The target was an acyl-CoA-binding protein-like sequence from Eleutherodactylus coqui: MAEAAFQRAKELVRQLRCKPSDVVEVEFNALVKQAHLGNVNTKRPPLRELLARLEWDAWKRLEGTSQSDAMIRCINMAEELRLKDCKP

The starting binder was a nanobody, numbered sequentially along its chain: EVQLLESGGGLVQAGDSLRLSCAASGRSISNYLMGWFRQAPGKEREFVAAILSDGITTYYADSVKGRFTISRDNAKNTVYLQMNSLKPEDTAIYYCAAIRLPRGGYYDPLAAVRYWGQGTQVTVSS

In silico complex, binder last:
Amino acid sequence: MAEAAFQRAKELVRQLRCKPSDVVEVEFNALVKQAHLGNVNTKRPPLRELLARLEWDAWKRLEGTSQSDAMIRCINMAEELRLKDCKP
Amino acid sequence: EVQLLESGGGLVQAGDSLRLSCAASGRSISNYLMGWFRQAPGKEREFVAAILSDGITTYYADSVKGRFTISRDNAKNTVYLQMNSLKPEDTAIYYCAAIRLPRGGYYDPLAAVRYWGQGTQVTVSS
């Protein structure tokens, strides 16, 4: 089912041999949040928590994406990253 | 294994401009979130600016917004901070930083600054 594939996608990305770009990491992490929790439901973190704020902003930009759509996007993105892992 | 070396600091007058550079060696920083932090005497290190590897998505502290511009040149493995309209309050040691984000949708509290530069002193006299 999509849920199992989604869990595999998260683990696949964690296990990549080569570091994906920060942009890709931010987008994937935001999609995971949207898939798990739906729309952003917390206050924007303060700037002293730069990483939390950056992740929150990316999650906010996904507002309106259904949980199932976010899950599918994670699955597709993970497969793309797997195929490109350590390639120029 | 990444070494960051800041340059371009110095003593200037209020209203002047300075451009800081952060040259990275060892490995490419093209995939890293890069940032500038500063620490004034007797104060804690504070965030100044950050830029994603796309060279477009930026964050600025309120105190520098509109005056400072962060940029990067991934081909030169270098990050810049253009500081305009400098104020005495900008006096600090400025540090370049490379930041690693968590992977796989898991936030790791240890995903913080991976590499710090040595710092460069900026002094703005009134």

All structures and outcomes described here were predicted by computation, and none was measured in an experiment.

The first variant carried Asn31→Leu in the binder's CDR1 and ranked about the same as the starting sequence. Both residues lay against target Ser21 and formed a backbone-to-backbone hydrogen bond with target Asp22. A main-chain bond does not need a particular side chain, which probably explained the tolerance. The starting design remained the parent sequence, the one from which variants were made and against which they were compared.

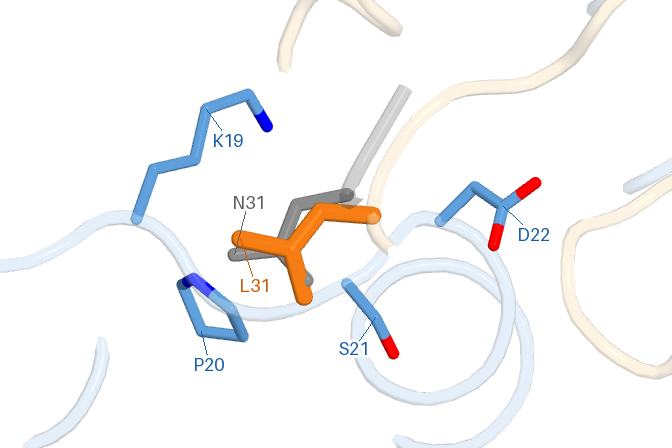
Asn31→Leu is shown near target Lys19, Pro20, Ser21 and Asp22, with the old side chain gray, the new one orange and target residues blue. Only one of the repeated predictions is pictured each time, with dashes for its possible hydrogen bonds; the text counts only contacts that most of the models share.

Leu52→Lys, in CDR2, gave a far lower predicted affinity. The leucine had rested against target Asp22 and Leu54, whereas the lysine variant could not be placed reliably on the target. Although lysine might have paired with the aspartate, the result suggested that a long, charged side chain was poorly suited to this partly nonpolar spot.

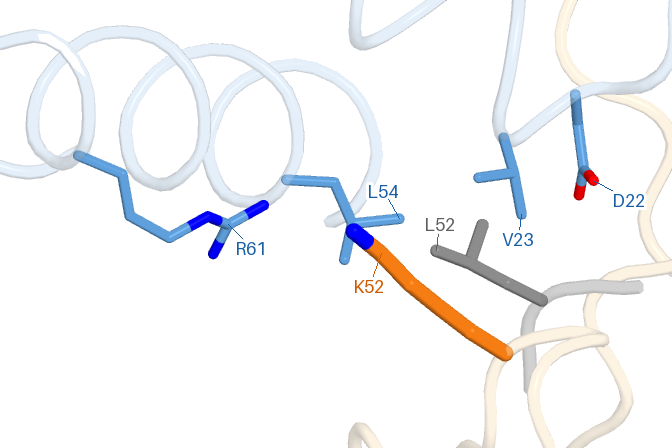
Binder Leu52→Lys is shown with target Asp22, Val23, Leu54 and Arg61.

With Leu101→Phe in CDR3, the binder ranked better. Leucine had touched target Asp22 and Leu51. Phenylalanine reached across target Glu25, Val26, Leu51, Leu54 and Glu55, and its backbone hydrogen-bonded to target Lys19. The larger ring appeared to fill this helical surface more completely. Nearby, binder Pro102 met target Leu51 and binder Tyr107 met target Ala52, although binder Arg103 lost its hydrogen bond to the backbone of target Leu16. This variant became the parent sequence.

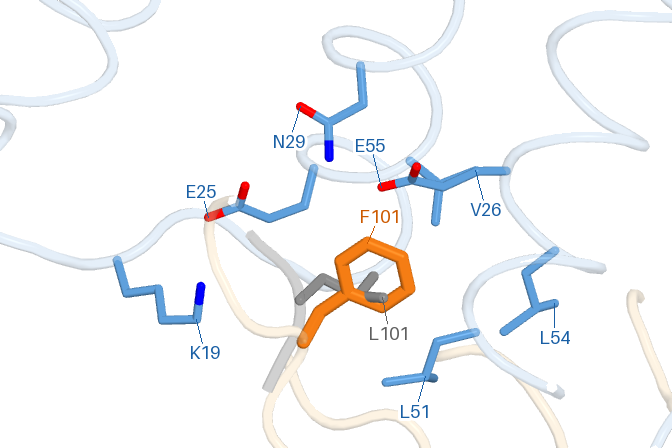
Binder Leu101→Phe is shown among target residues including Glu25, Val26, Leu51, Leu54 and Glu55.

Asn31→Asp left the predicted affinity essentially unchanged. Aspartate preserved both the contact with target Ser21 and the main-chain hydrogen bond with target Asp22. Amide, hydrocarbon and acidic side chains had now behaved alike, supporting the view that position 31 contributed mainly through its backbone. The parent sequence kept its asparagine.

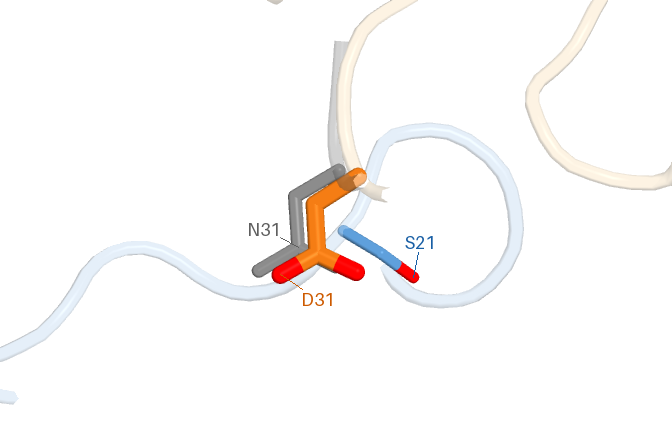
Binder Asn31→Asp is shown beside target Ser21.

The CDR3 variant Ala112→Met ranked worse and was set aside. Alanine had only grazed target Leu51, while methionine settled against it, and binder Arg103 regained its hydrogen bond to the backbone of target Leu16. These apparently favorable additions did not explain the decline.

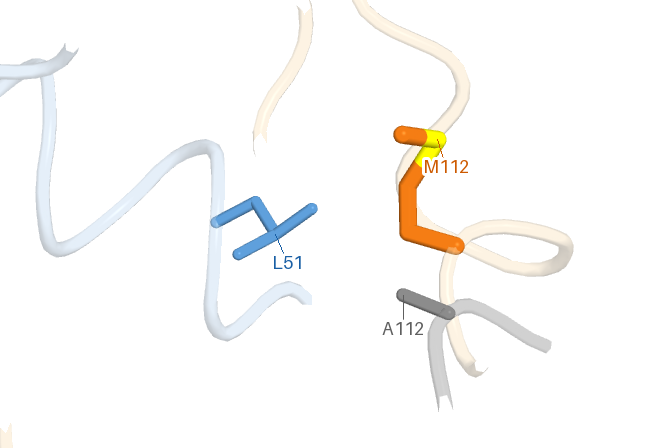
Binder Ala112→Met is shown beside target Leu51.

Predicted affinity was lower with Asp54→Thr in CDR2. The aspartate had lain against target Val23, but threonine scarcely reached it, and binder Pro102 lost its contact with target Leu51. Threonine branches close to the backbone, so its shape may have been less suited to meeting the valine. The mutation was not retained.

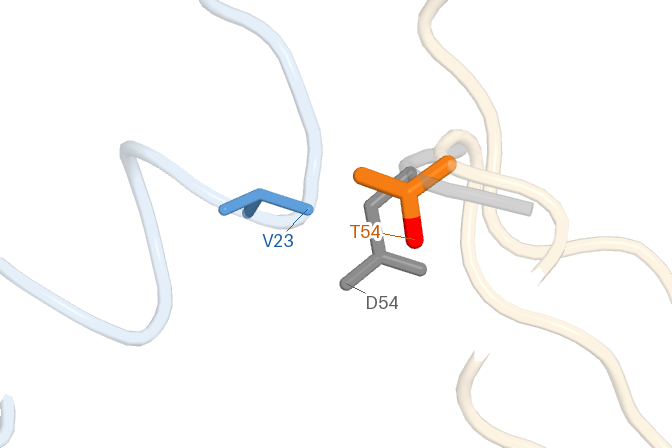
Binder Asp54→Thr is shown beside target Val23.

Tyr107→Gly, in CDR3, made little difference to the ranking. The tyrosine had leaned on target Ala52, and glycine made no lasting contact with the target. However, the neighboring binder Tyr106 now lay against target Ala52 and Glu55, perhaps compensating for the missing ring. The parent sequence stayed as it was.

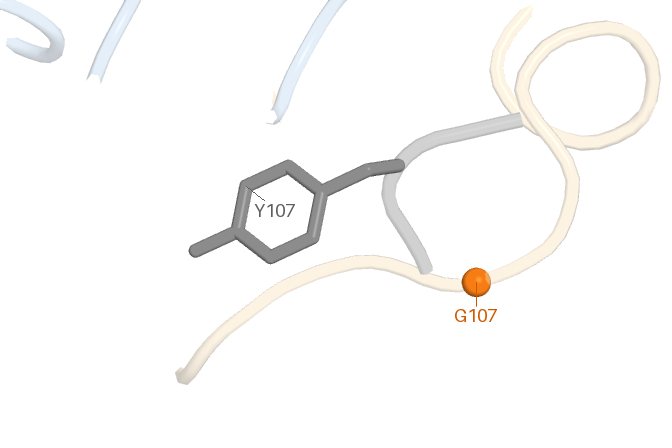
Binder Tyr107→Gly is shown with the old binder superimposed on the new pose and no target residue near enough to be drawn.

A variant combining Arg103→Glu and Tyr107→Ser in CDR3 ranked better. In the parent sequence, Arg103 had formed a salt bridge with target Glu25 and a hydrogen bond to the backbone of target Arg14; glutamate only brushed Arg14. Ser107 gave up the tyrosine's contact with target Ala52 for a marginal one with target Leu51, and binder Phe101 lost contact with target Glu25. These losses offered no clear reason for the improvement, and neither mutation could be credited alone. Both were carried forward.

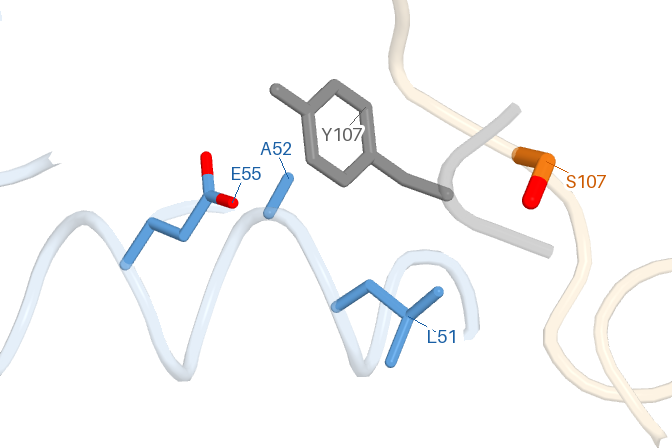
Binder Tyr107→Ser is shown with target Leu51, Ala52 and Glu55.

The Asp54→Tyr variant ranked far worse. Where aspartate had fitted against target Val23, tyrosine left the binder without a dependable predicted position on the target. The bulky ring may have been too large for the site, though there were no trustworthy new contacts to confirm this. Aspartate was kept.

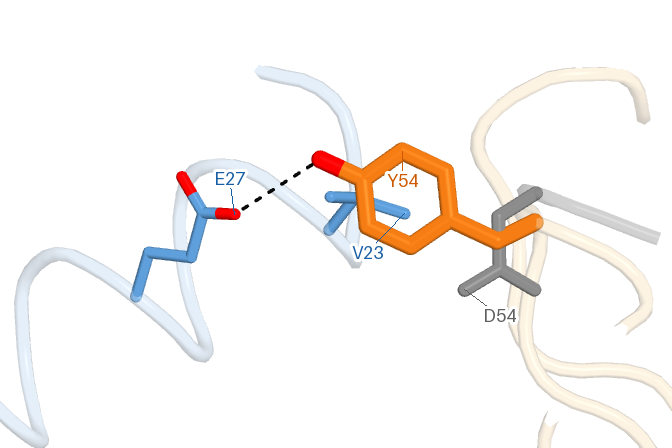
Binder Asp54→Tyr is shown with target Val23 and Glu27.

Together, Asp54→Ala in CDR2 and Ile99→Leu in CDR3 produced a much lower predicted affinity. Alanine retained only a trace of the contact with target Val23, and Leu99 lost the isoleucine's faint contact with target Leu51. New contacts from binder Leu52, Pro109 and Ala112, to target Val23, Arg48 and Leu51 respectively, did not rescue the variant. Shortening residue 54 was a plausible cause, but its effect could not be separated from that of Leu99. Neither mutation was kept.

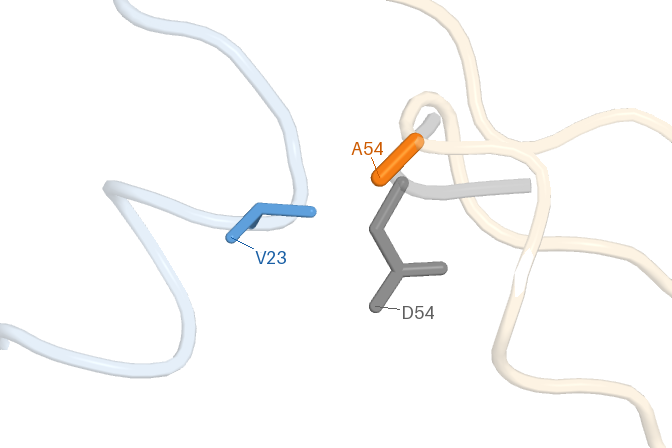
Binder Asp54→Ala is shown beside target Val23.

Ser53→Ala, in CDR2, ranked worse. Serine had hydrogen-bonded to target Asp22 through both its backbone and its side chain, and alanine kept only the backbone bond. A small hydroxyl group is a good partner for a carboxylate, and its loss probably outweighed a new contact between binder Leu52 and target Val23. Serine stayed in the parent sequence.

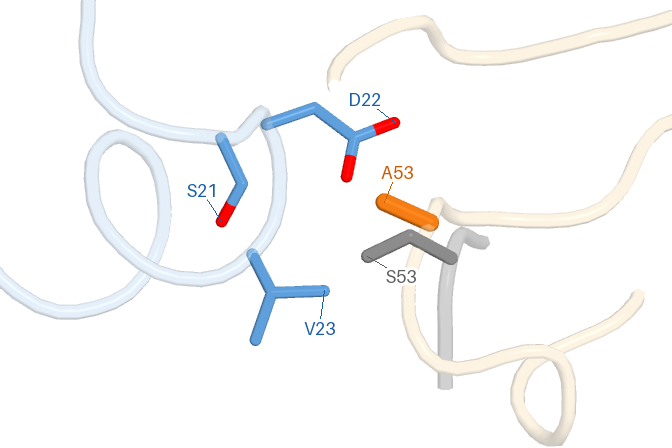
Binder Ser53→Ala is shown with target Ser21, Asp22 and Val23.

Predicted affinity was higher with Tyr106→Thr in CDR3. The tyrosine had hydrogen-bonded to target Lys33 and rested on target Ala52, whereas threonine merely skimmed target Leu51. The adjacent binder Ser107, however, gained a backbone-to-backbone hydrogen bond with Leu51. The smaller side chain may have allowed the loop's main chain to settle closer to the target. This variant became the parent sequence.

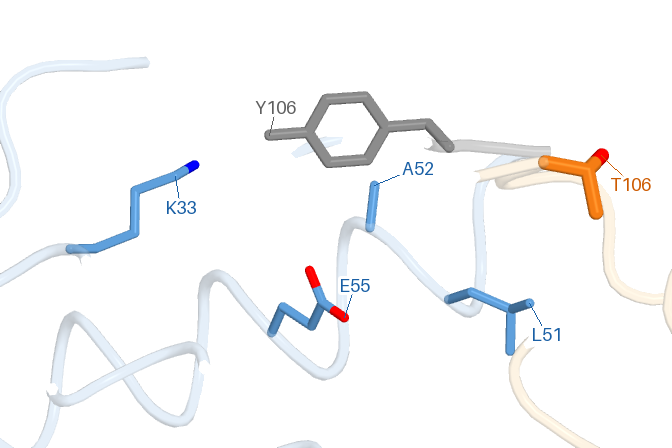
Binder Tyr106→Thr is shown with target Lys33, Leu51, Ala52 and Glu55.

Tyr59→Phe, in CDR2, lowered the predicted affinity. The tyrosine had spanned target Leu50, Arg53, Leu54 and Asp57 and hydrogen-bonded to Asp57. Phenylalanine still met Leu50, Arg53 and Leu54 and added target Leu47, but no longer engaged Asp57. Because the two side chains differ only by a hydroxyl group, the lost hydrogen bond was the likely cause. Tyrosine was retained.

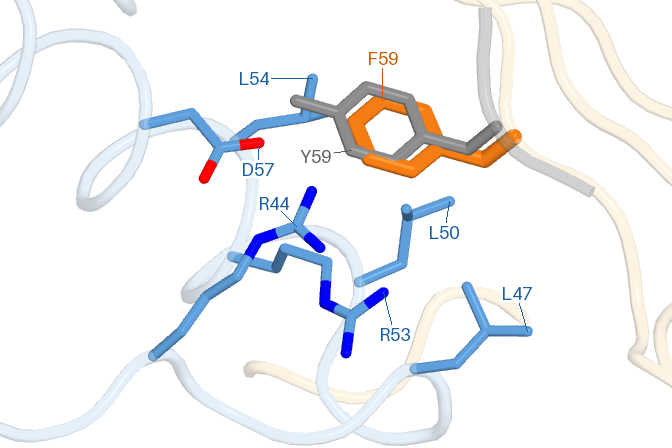
Binder Tyr59→Phe is shown with target Arg44, Leu47, Leu50, Arg53, Leu54 and Asp57.

With Asp108→Pro in CDR3, the binder ranked worse. Aspartate had made only glancing contact with target Arg48, and proline had no consistent partner. The larger change was at binder Ser107, which lost its contact with target Glu49 and its main-chain hydrogen bonds with target Leu50 and Leu51. Proline restricts backbone geometry and probably pulled its neighbor out of alignment. The mutation was dropped.

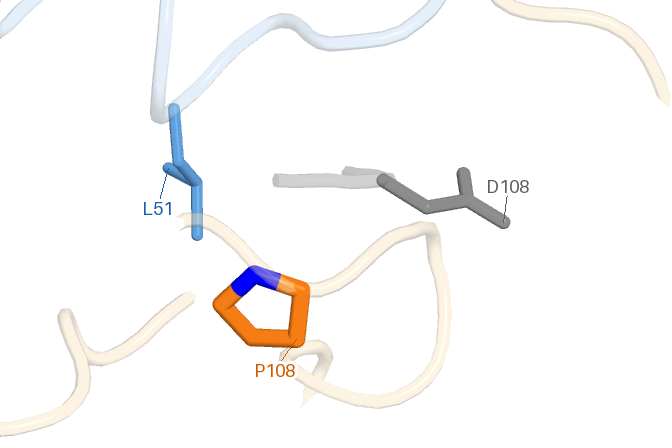
Binder Asp108→Pro is shown near target Leu51, with the old binder superimposed on the new pose.

Asp54→Asn ranked level with the parent sequence and was not adopted. Asparagine lay against target Val23 just as aspartate had. It has nearly the same shape but no charge, so this result, beside those for threonine and tyrosine, suggested that size and shape mattered more than negative charge at this position.

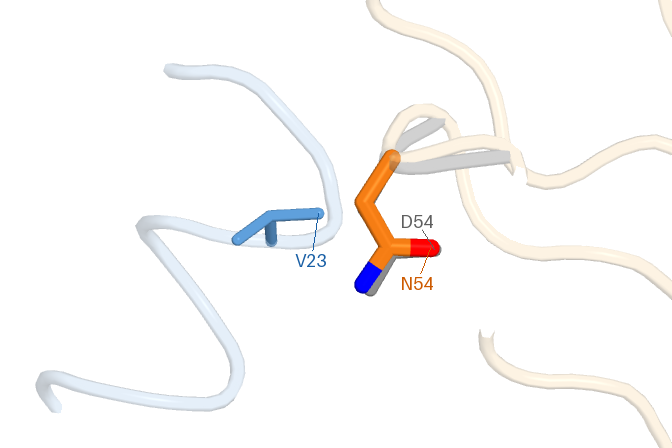
Binder Asp54→Asn is shown beside target Val23.

For Tyr59→Leu, the predicted affinity was lower. Leucine still touched target Leu50, Arg53 and Leu54 but, like phenylalanine, offered no hydrogen bond to target Asp57. Binder Leu52 and Phe101 also parted from target Leu54, and binder Ser107 lost its backbone bond with target Leu50. Contacts gained by binder Ala50 with target Leu50 and by binder Phe101 with target Glu25 apparently did not compensate. Hydrophobic contact alone again seemed insufficient, and Tyr59 stayed.

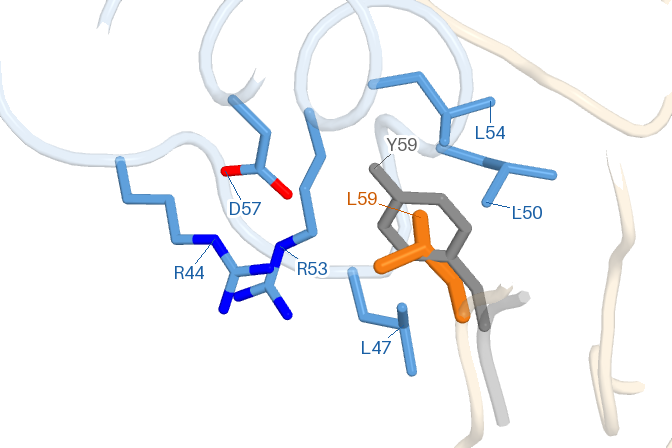
Binder Tyr59→Leu is shown with target Arg44, Leu47, Leu50, Arg53, Leu54 and Asp57.

The pairing of Leu33→Tyr in CDR1 with Asp54→Ser in CDR2 ranked far worse. Binder Leu33 had nestled against target Asp22 and Leu54 and hydrogen-bonded to Asp22 through its backbone, while binder Asp54 had met target Val23. No reliable arrangement of the complex emerged for the variant. Crowding at position 33, shortening at position 54, or both could have been responsible, and the pair was discarded.

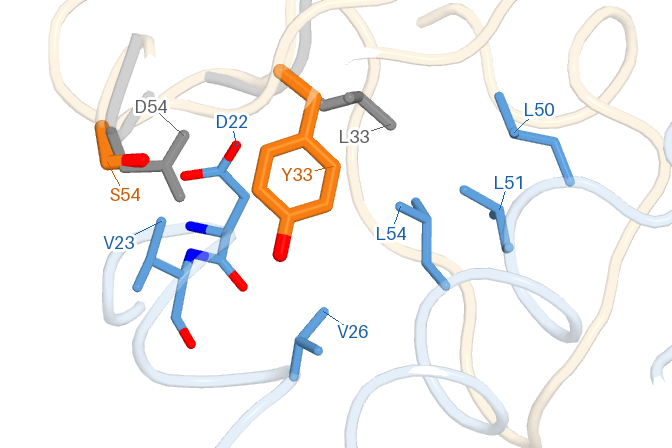
Binder Leu33→Tyr and Asp54→Ser are shown with target Asp22, Val23, Val26, Leu50, Leu51 and Leu54, the variant superimposed on the earlier design's pose.

Leu33→Gln combined with Phe101→Trp gave a far lower predicted affinity. In the parent sequence, both residues had touched target Asp22 and Leu54, with Phe101 also covering target Val26, Leu51 and Glu55. The variant's placement on the target was too uncertain to define new contacts. Glutamine added polarity and tryptophan added bulk to a closely fitted region, and either might have disrupted it. Neither was carried forward.

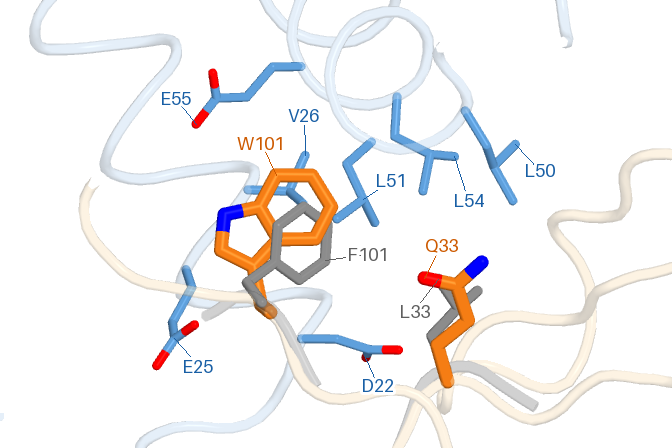
Binder Phe101→Trp and Leu33→Gln are shown among target residues including Asp22, Val26, Leu51, Leu54 and Glu55.

Phe101→Tyr ranked better and was adopted. Tyrosine preserved the backbone hydrogen bond to target Lys19 and the contacts with target Val26, Leu51 and Leu54, while adding hydrogen bonds to target Asn29 and Glu55. It now lay against target Glu25 instead of Asp22, and binder Pro102 also met Glu25. Although binder Leu33 and Leu52 lost touch with target Leu54, the new hydroxyl probably more than compensated by reaching polar partners at the edge of the hydrophobic patch.

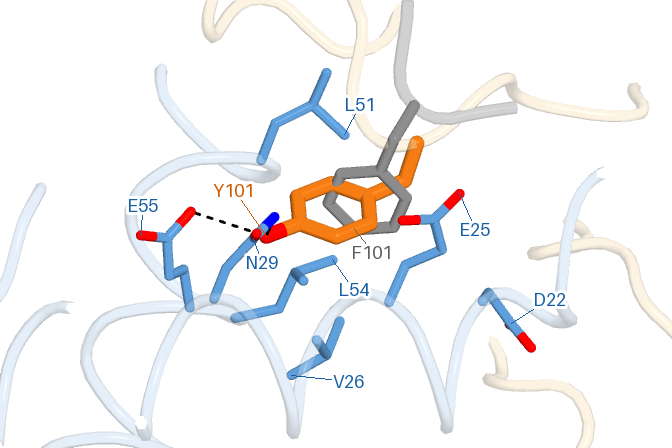
Binder Phe101→Tyr is shown with target Asp22, Glu25, Val26, Asn29, Leu51, Leu54 and Glu55.

This last variant was the best overall, ranking far better than the starting nanobody, and its interface was predicted with confidence. It differed from the start by Leu101→Tyr, Arg103→Glu, Tyr106→Thr and Tyr107→Ser, all in CDR3.

Its sequence was: EVQLLESGGGLVQAGDSLRLSCAASGRSISNYLMGWFRQAPGKEREFVAAILSDGITTYYADSVKGRFTISRDNAKNTVYLQMNSLKPEDTAIYYCAAIRYPEGGTSDPLAAVRYWGQGTQVTVSS

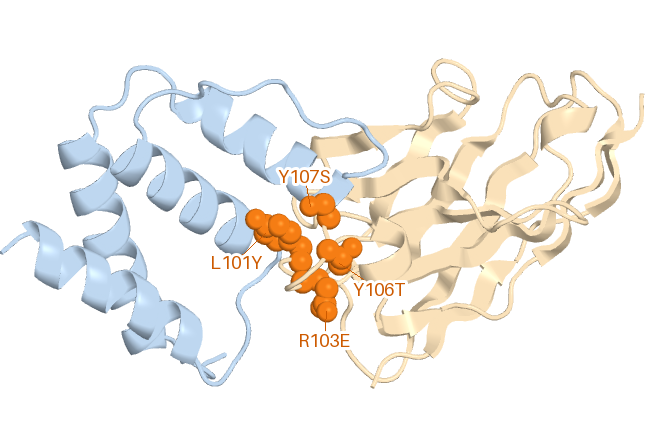
The whole final complex is shown with the target pale blue, the binder pale orange and the side chains that differ from the start as orange spheres.

Against this target, the predictions favored tyrosines at binder positions 59 and 101, each combining hydrophobic contact with hydrogen bonding. Tyr101 covered target Val26, Leu51 and Leu54 while bonding to Asn29 and Glu55, and Tyr59 covered target Leu50, Arg53 and Leu54 while bonding to Asp57. Target Asp22 was another anchor, held by the backbones of binder residues 31, 33 and 53 and by the Ser53 hydroxyl. Around it, the favored binder kept leucines at 33 and 52, although position 33 was never varied alone, and aspartate or the similarly shaped asparagine at 54 against target Val23. Position 31 tolerated varied side chains.

In CDR3, the predictions favored the smaller Thr106 and Ser107, the latter introduced together with Glu103, in a loop whose backbone bonded to target Leu50 and Leu51. Binder Phe47 and Pro109 also rested on target Leu50 but were never varied. The predictions argued against lysine at binder position 52, threonine or tyrosine at 54, proline at 108, methionine at 112, and removal of the hydroxyl group at 53 or 59.